An arginine on one of the target's strands sets its positive charge against an aspartate of the starting nanobody, with a threonine and a leucine alongside. The target is a DUF1330 domain-containing protein from Rhodobacterales. All structures and binding effects described here are predicted by computation, and none is measured.

Target sequence: MAVTVLALTTLHPGGDAALQTYLDVVGPLMESAGARLVSRHAVARVLAGDGPARYVSLVSYPSEAAVREVFESPAYLALSSVKAAAFSHYEVSLLDRMV

Starting nanobody (VHH): QVQLQESGGGLVQAGGSLRLSCAASGSISGFALIDWDRQAPGKQRELVATITKDGRTNYADSVKGRFTISRDNAKNTVYLQMNSLKPEDTAVYYCNALKILSPWRFQVYWGQGTQVTVSS

In silico complex, binder last:
């Protein structure tokens, strides 16, 4: 059963080199796992509350196992310091479809 | 490698105007999004204004109606026209830009910042 992953991200000022390192690792992992970009948005204006982040991305994976192939991989798990340098806000969540 | 450089900051009295420029060393026509952010001392950086590749603009509520973002692709420059300035607009202003290369590849360019100080 296909599943959706939500990413909420804000880029760290001056963190482009780390961002490229992150994308160099994660892009191929997502592609190999069969990930497909559903949508990506920049938050243009917060209408209520504190706002989620600057960017909102929805990515479809063919299964929860495919998600684990990415997010539990040694290559991904090794990125903690790279993520901290690239993103000032980083949240990734597996979603259950309700309707 | 594109470089972004802000200019046009300075000291201005409340109620005054300034025009900030963000000059790119290369073409800006391919940027998906160009933002002006600001950071006041002791505060988090906040988004002030944004302009998309197709010219759609959005503004923080605190500056809406007073600030205008625009771009001139021929001059590879983005502008922030700041009118009716208030002391709370005092901050370092940064431009940054996003280029999307593929679903999983982005390039981000950051400026060094320009100080705006609004005196009462």
């Amino acid at each position: 059963m296909a599943v959706t992953v939500l990413a909420l991200t804000t880029l760290h000022p001056g963190g482009d080199a780390a961002l490229q390192t992150y994308l160099d690792v994660v892009g191929p992992l997502m592609e190999s796992a069969g990930a497909r970009l559903v949508s990506r948005h920049a938050v243009a204006r917060v209408l209520a509350g504190d706002g989620p982040a600057r960017y909102v991305s929805l990515v479809s994976y063919p299964s929860e196992a495919a998600v684990r192939e990415v997010f539990e991989s040694p290559a991904y798990l090794a990125l903690s310091s790279v993520k901290a340098a690239a993103f000032s806000h980083y949240e990734v969540s597996l979603l259950d479809r309700m309707v | 490698q594109v470089q972004l450089q802000e200019s046009g900051g300075g000291l201005v009295q409340a109620g005054g105007s300034l025009r900030l420029s963000c000059a790119a060393s290369g073409s800006i026509s391919g940027f998906a999004l160009i933002d002006w952010d600001r950071q006041a001392p002791g505060k988090q950086r906040e988004l002030v204004a944004t302009i998309t590749k197709d010219g759609r603009t959005n503004y923080a509520d605190s500056v809406k109606g007073r600030f205008t973002i625009s771009r001139d692709n021929a001059k590879n420059t983005v502008y922030l026209q700041m009118n009716s300035l208030k002391p709370e607009d005092t901050a370092v202003y940064y431009c940054n830009a996003l280029k999307i290369l593929s679903p999983w590849r982005f390039q981000v360019y950051w400026g060094q910042g320009t100080q705006v100080t609004v005196s009462s």

Numbering runs sequentially along each chain, with no antibody scheme. The arginine is target R54, and the site extends across neighbouring strands, loops and helical surface. Every swap is in the binder, and each step is compared with the template, the best design so far.

## Step 1: Y59F, R105Y, F106G, Q107R

In CDR3, R105 forms a salt bridge with target D24, while F106 rests on target L23 and R40 and hydrogen-bonds to Q20 through its backbone. Q107 grazes target D16 and Q20, and Y59 in CDR2 grazes target R45.

The modelled interface deteriorates sharply, leaving no reliable pose. Glycine may loosen the loop as well as removing a ring, but no swap is isolated.

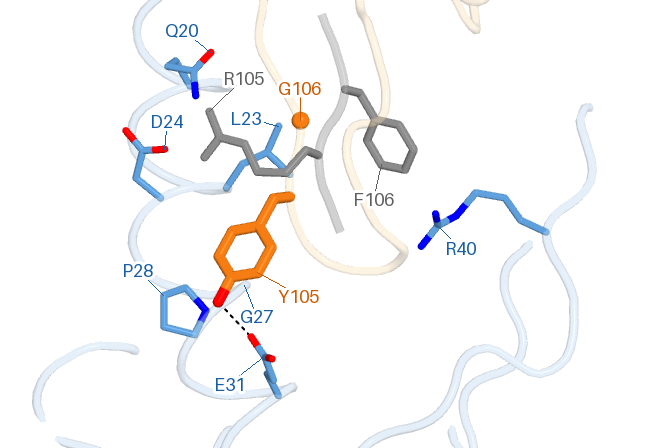
R105Y and F106G near target Q20, L23, D24 and R40, with old side chains gray, new ones orange and target residues blue. The close-ups each come from a single predicted structure, whose polar contacts are dashed; the text counts only contacts that most of the models share.

## Step 2: L33I, D35T, R105K, F106L

In CDR1, L33 lies against target A42 and Y55, and D35 pairs with target R54. R105 and F106 face the helix as before.

The modelled interface holds level, and the template stays. L106 keeps the ring's contacts, K105 finds no steady partner, and I33 and T35 make only faint contact. Binder T50 loses its hydrogen bond to target R54, but binder D37 picks up the salt bridge, possibly compensating.

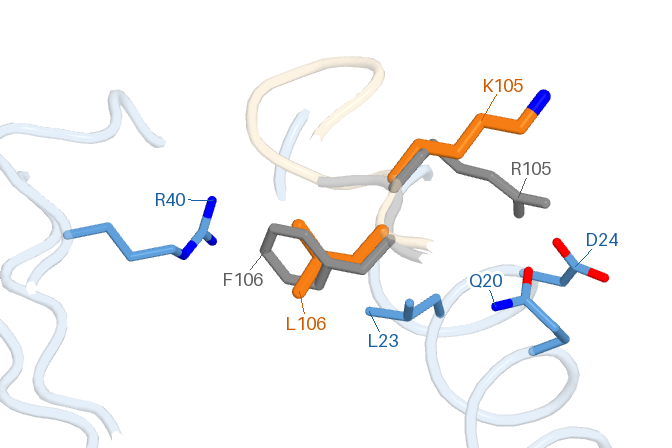
F106L and R105K beside target Q20, L23, D24 and R40.

## Step 3: L98V, R105Y, Q107T

L98 sits against target Y55, R105 pairs with target D24, and Q107 skims target D16 and Q20.

Little changes in the modelled interface, so nothing is kept. The shorter V98 hardly reaches Y55, while Y105 leans on target L23 and T107 hydrogen-bonds to D16. Gains and losses may cancel.

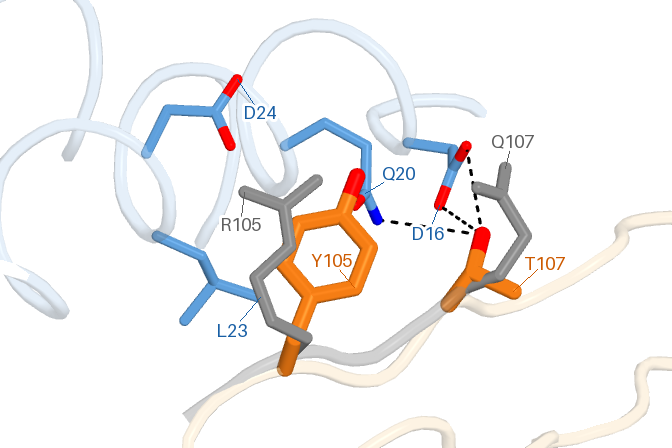
R105Y and Q107T with target D16, Q20, L23 and D24.

## Step 4: L33I, T50G, Y59F

L33 covers target A42 and Y55, T50 in CDR2 hydrogen-bonds to target R54, and Y59 brushes target R45.

The result is a comparable modelled interface and the same template. All the new residues touch only lightly, and binder R105 loses its salt bridge. Neither that bridge nor the T50 hydrogen bond seems indispensable.

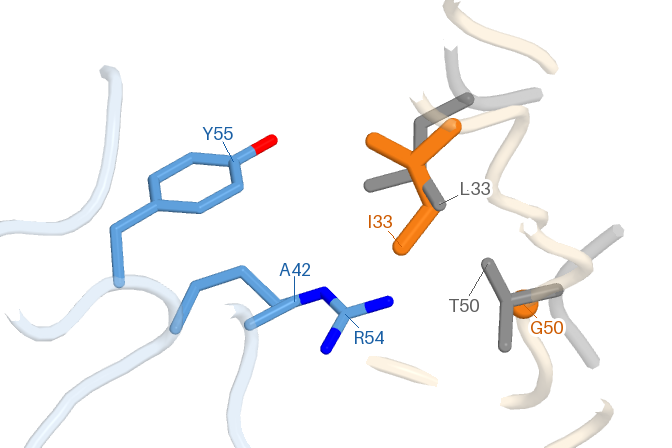
L33I and T50G near target A42, R54 and Y55.

## Step 5: P103T

P103 in CDR3 rests on target L37, and its backbone hydrogen-bonds to target R40.

The modelled interface improves, and T103 enters the template. Threonine keeps both contacts, and binder F106 now reaches target L11. Releasing proline's constraint may let the loop settle better.

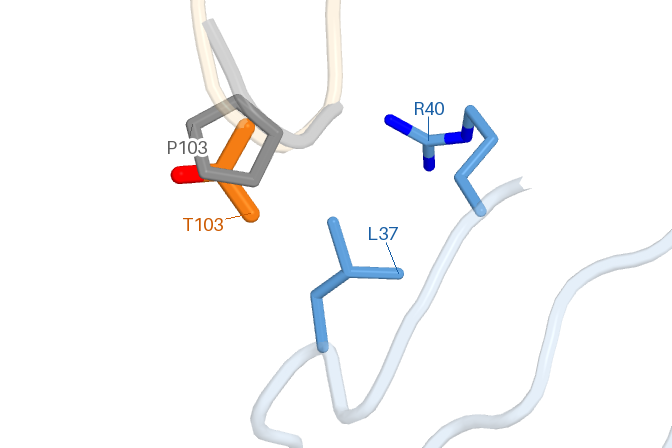
P103T next to target L37 and R40.

## Step 6: T52Y, F106L, Q107H

T52 in CDR2 has no lasting contact. In this template F106 lies on target L11, L19 and L23, and Q107 hydrogen-bonds to target D16.

Together the swaps improve the modelled interface, and all are carried forward. H107 lies against target D16 and Q20 and hydrogen-bonds to both. Y52 brushes target A42, L106 retains just the backbone bond to Q20, and binder N58 and D61 make polar contacts with target A44 and R45. Histidine suits this polar stretch of helix, though the credit cannot be divided.

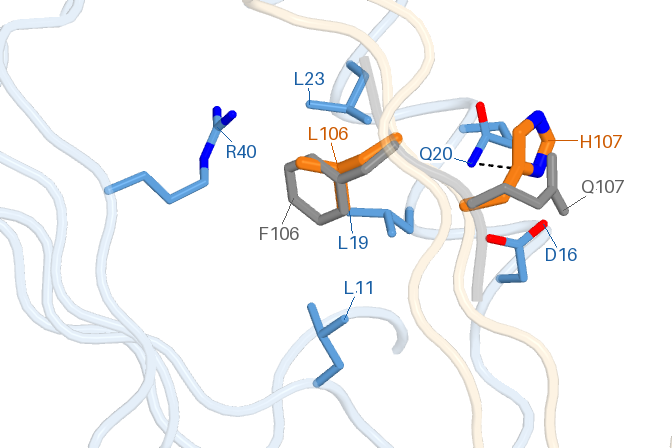
F106L and Q107H among target L11, D16, L19, Q20, L23 and R40.

## Step 7: L98V, I100V, R105T, H107E

L98 contacts target Y55, and I100 grazes target R40. R105 now engages target Q20, L23 and D24, while H107 bonds to target D16 and Q20.

A large deterioration of the modelled interface follows. V100 and T105 have no steady contacts, V98 and E107 only faint ones, and binder V108 loses its backbone bond to D16. Repulsion between E107 and the acidic D16 plausibly contributes.

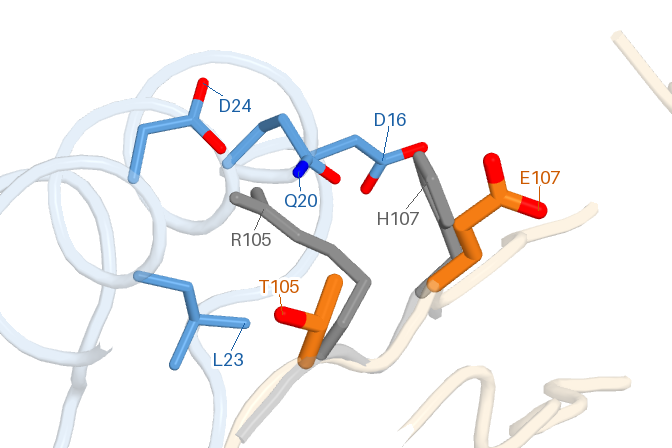
H107E and R105T facing target D16, Q20, L23 and D24.

## Step 8: H107T

H107 touches and hydrogen-bonds to target D16 and Q20.

The modelled interface is essentially unchanged, and histidine stays. T107 keeps a bond to Q20, and binder L106 settles onto target L19 and L23. A small, neutral polar residue appears sufficient here.

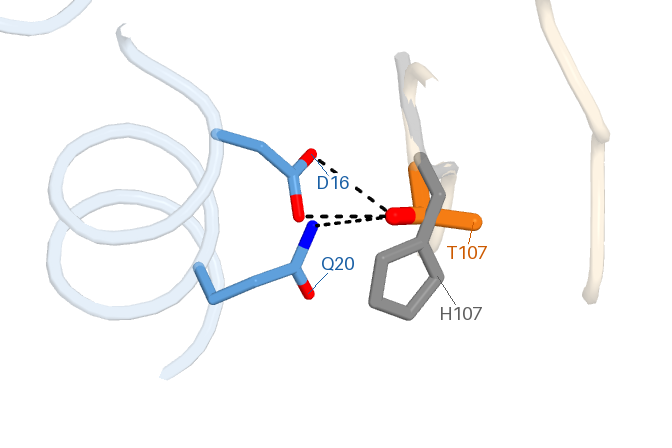
H107T beside target D16 and Q20.

## Step 9: L106E

L106's steady contact is its backbone hydrogen bond to target Q20.

This swap leaves the modelled interface about where it was and is not kept. E106 preserves the bond and adds a salt bridge to target R40, but binder T103 loses its backbone bond to that arginine. One interaction may simply replace the other.

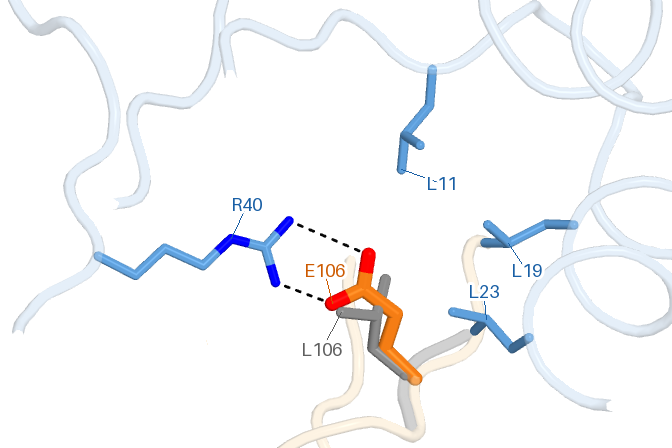
L106E with target L11, L19, L23 and R40.

## Step 10: T50N, W104K, V108F

T50 bonds to target R54. W104 in CDR3 nestles among target G27, M30, A35, R36, L37 and V59. V108 touches target L11 and D16, bonding to the latter through its backbone.

The modelled interface deteriorates badly, and no pose can be trusted. A charged, flexible lysine in a largely nonpolar pocket is a likely cause, though the other swaps may contribute.

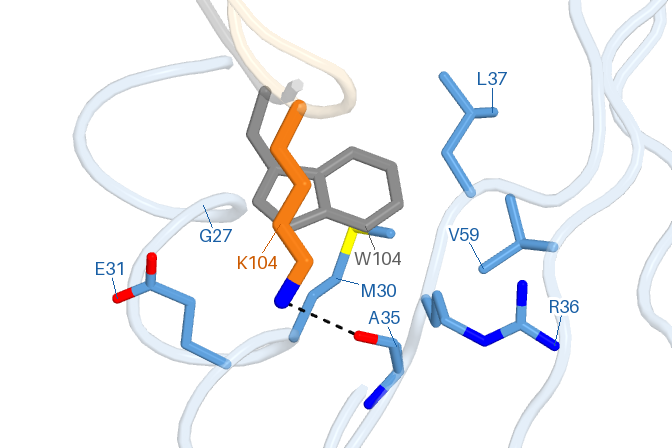
W104K at target G27, M30, E31, A35, R36, L37 and V59.

## Step 11: W104Y

W104 spans the pocket between helix residues G27 and M30 and target L37 and V59 on the strands.

With this swap alone, the modelled interface deteriorates greatly. Y104 touches target G27, M30 and E31 and hydrogen-bonds to the A35 backbone, but loses R36, L37 and V59. The smaller ring apparently cannot cover both sides.

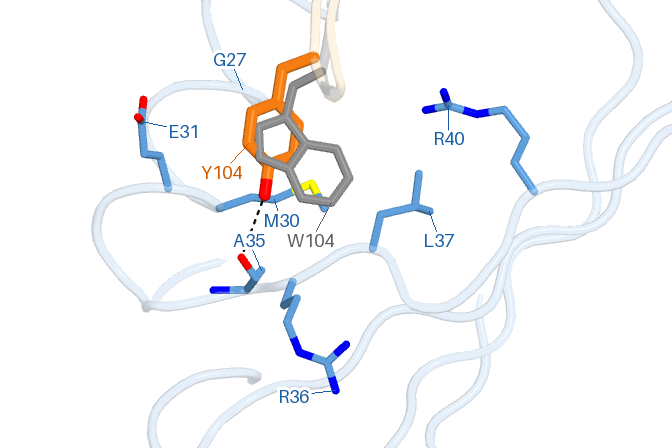
W104Y among target G27, M30, E31, A35, R36, L37 and R40.

## Step 12: D35P, T50F, Y52T, W104F

D35 and T50 hold target R54, Y52 skims target A42, and W104 fills its pocket.

The modelled interface suffers a steep deterioration. F104 keeps most of the pocket but misses target G27. F50 rests on target A44, T52 loses touch, and binder D37 takes over the salt bridge from position 35. The smaller ring may again matter, but proline could also disturb the fold.

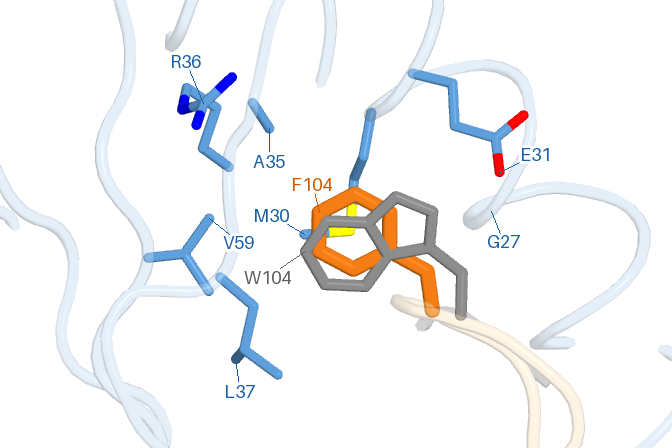
W104F with target G27, M30, E31, A35, R36, L37 and V59.

## Step 13: L33A, T50N, L98F, R105G

L33 now only skims target A42, R54 and Y55. T50 bonds to target R54, L98 contacts target Y55, and R105 engages target Q20, L23 and D24.

Here the modelled interface deteriorates heavily. F98 adds target L11, but A33, N50 and G105 retain little or no contact, and binder T103 loses its bond to target R40. Glycine may unsettle CDR3, although its share is unknown.

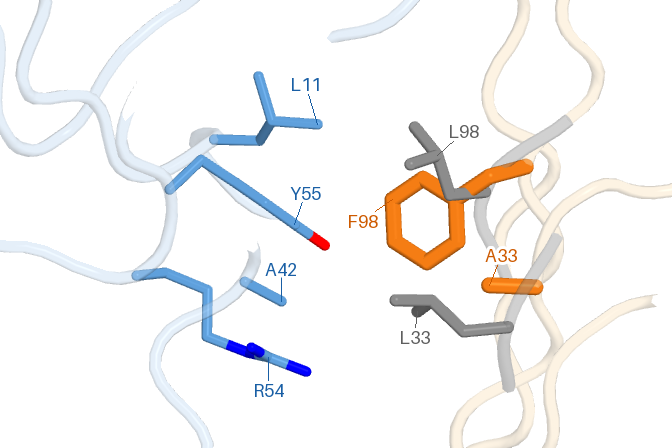
L98F and L33A near target L11, A42, R54 and Y55.

## Step 14: L106I

L106 bonds through its backbone to target Q20.

No appreciable change appears in the modelled interface, and leucine remains. I106 keeps the bond and touches target L19, while binder H107 no longer lies against target D16. As with glutamate, the preserved backbone bond may matter more than the side chain.

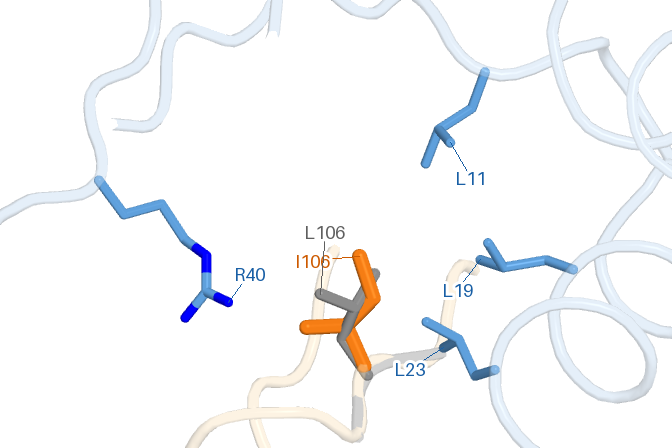
L106I beside target L11, L19, L23 and R40.

## Step 15: N58L, L98P, R105V, V108A

N58 in CDR2 touches target A44 and bonds to its backbone. L98 meets target Y55, R105 target Q20, L23 and D24, and V108 target L11 and D16.

The modelled interface deteriorates drastically, with no dependable pose to inspect. Proline near the base of CDR3 could distort the loop, but this is conjecture.

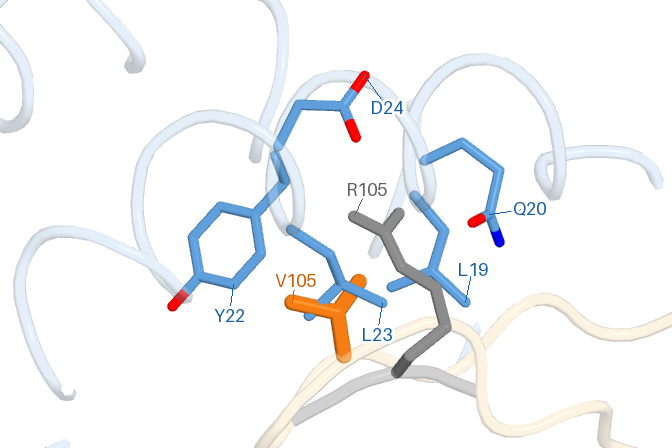
R105V, laid onto the template's pose, near target L19, Q20, Y22, L23 and D24.

## Step 16: N58Y, T103P, L106F, H107M

N58 bonds to target A44, T103 contacts target L37 and R40, L106 bonds to target Q20, and H107 to target D16 and Q20.

The deterioration of the modelled interface is large. F106 regains target L11, L19 and L23, and P103 keeps its contacts, but Y58 and M107 form no hydrogen bonds and binder V108 loses its bond to D16. Extra nonpolar contact seemingly fails to repay these losses, and the restored proline may add to the cost.

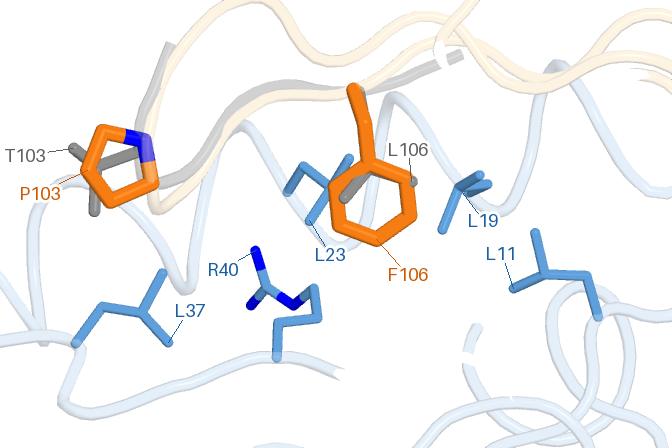
L106F and T103P with target L11, L19, L23, L37 and R40.

## Step 17: D35W, T103M, L106M, V108S

D35 pairs with target R54, T103 contacts target L37 and R40, and L106 bonds to target Q20. V108 touches target L11 and D16, with a backbone bond to D16.

The modelled interface improves, and this variant becomes the template. M103 extends to target R36, S108 adds a side-chain hydrogen bond to D16, and M106 keeps its backbone bond. W35 gives up the salt bridge and merely brushes target R54 and Y55. The added contacts may outweigh that loss.

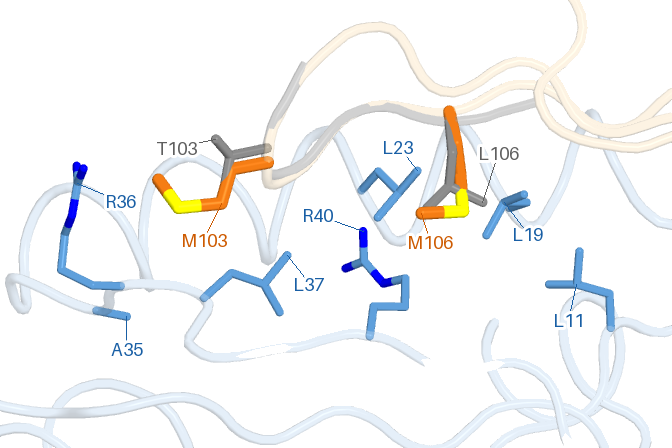
L106M and T103M among target L11, L19, L23, A35, R36, L37 and R40.

## Step 18: M103I, W104Y, S108P

M103 lies on target R36 and L37. W104 fills its pocket and now also hydrogen-bonds to target E31, while S108 bonds to target D16.

This combination makes the modelled interface deteriorate severely. I103 loses R36, and Y104 touches only target G27, M30 and E31. P108, lacking both hydroxyl and backbone NH, rests on target L11 and L19 with no bond to D16. Given step 11, tyrosine probably explains part of the decline.

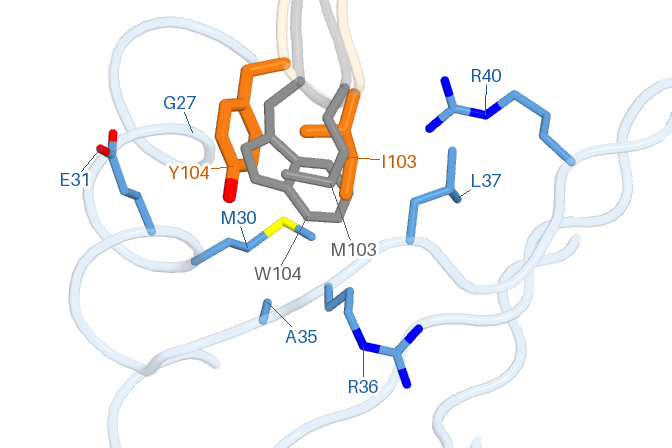
W104Y and M103I with target G27, M30, E31, A35, R36, L37 and R40.

## Step 19: S108V

S108 hydrogen-bonds to target D16 through both backbone and side chain.

The modelled interface deteriorates, so serine stays. V108 keeps the backbone bond and touches target L11, while binder L98 slips off target Y55. The hydroxyl's bond to D16 appears more valuable than valine's nonpolar contact.

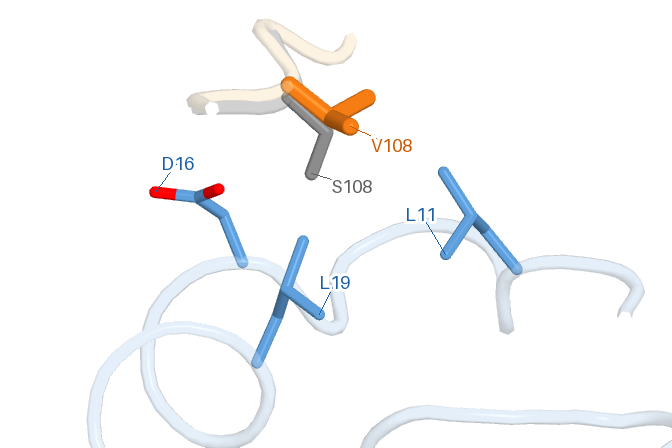
S108V near target L11, D16 and L19.

## What the target wants

The best design comes from step 17 and carries D35W, T52Y, P103M, F106M, Q107H and V108S. Its modelled interface is greatly improved over the start and is predicted with confidence.

Final sequence: QVQLQESGGGLVQAGGSLRLSCAASGSISGFALIWWDRQAPGKQRELVATIYKDGRTNYADSVKGRFTISRDNAKNTVYLQMNSLKPEDTAVYYCNALKILSMWRMHSYWGQGTQVTVSS

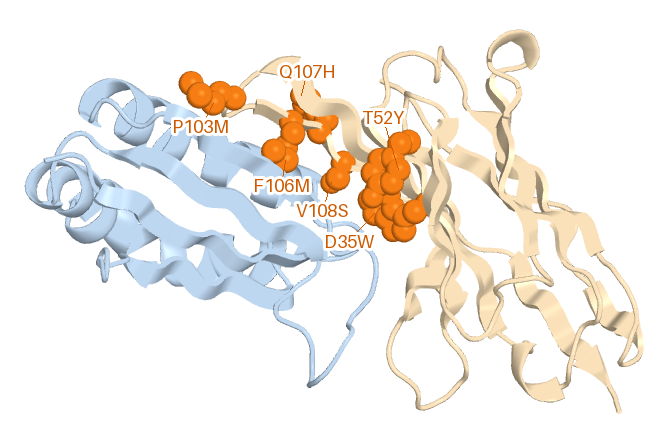
The final complex, with the target pale blue, the binder pale orange and side chains that differ from the start as orange spheres.

The predictions favor a binder anchored by CDR3, above all by W104 in the pocket lined by target G27, M30, L37 and V59. Beside it, position 103 does better with threonine than proline, and methionine also fits, with the backbone bonded to target R40. Target D16 and Q20 favor neutral hydrogen-bonding partners: histidine or threonine at 107 and serine at 108. Position 106 accepts varied side chains while its backbone holds Q20.

At the edges, binder L98 rests on target Y55, T50 bonds to target R54, and D61 pairs with target R45. Framework W110 covers target L11 through G14, though no step tests it. The starting salt bridges to target R54 and D24 appear dispensable.

The predictions argue against smaller rings at 104 and against removing the hydroxyl at 108. Less certainly, because these came with other swaps, they disfavor lysine at 104, an acid at 107 and new glycines or prolines in CDR3.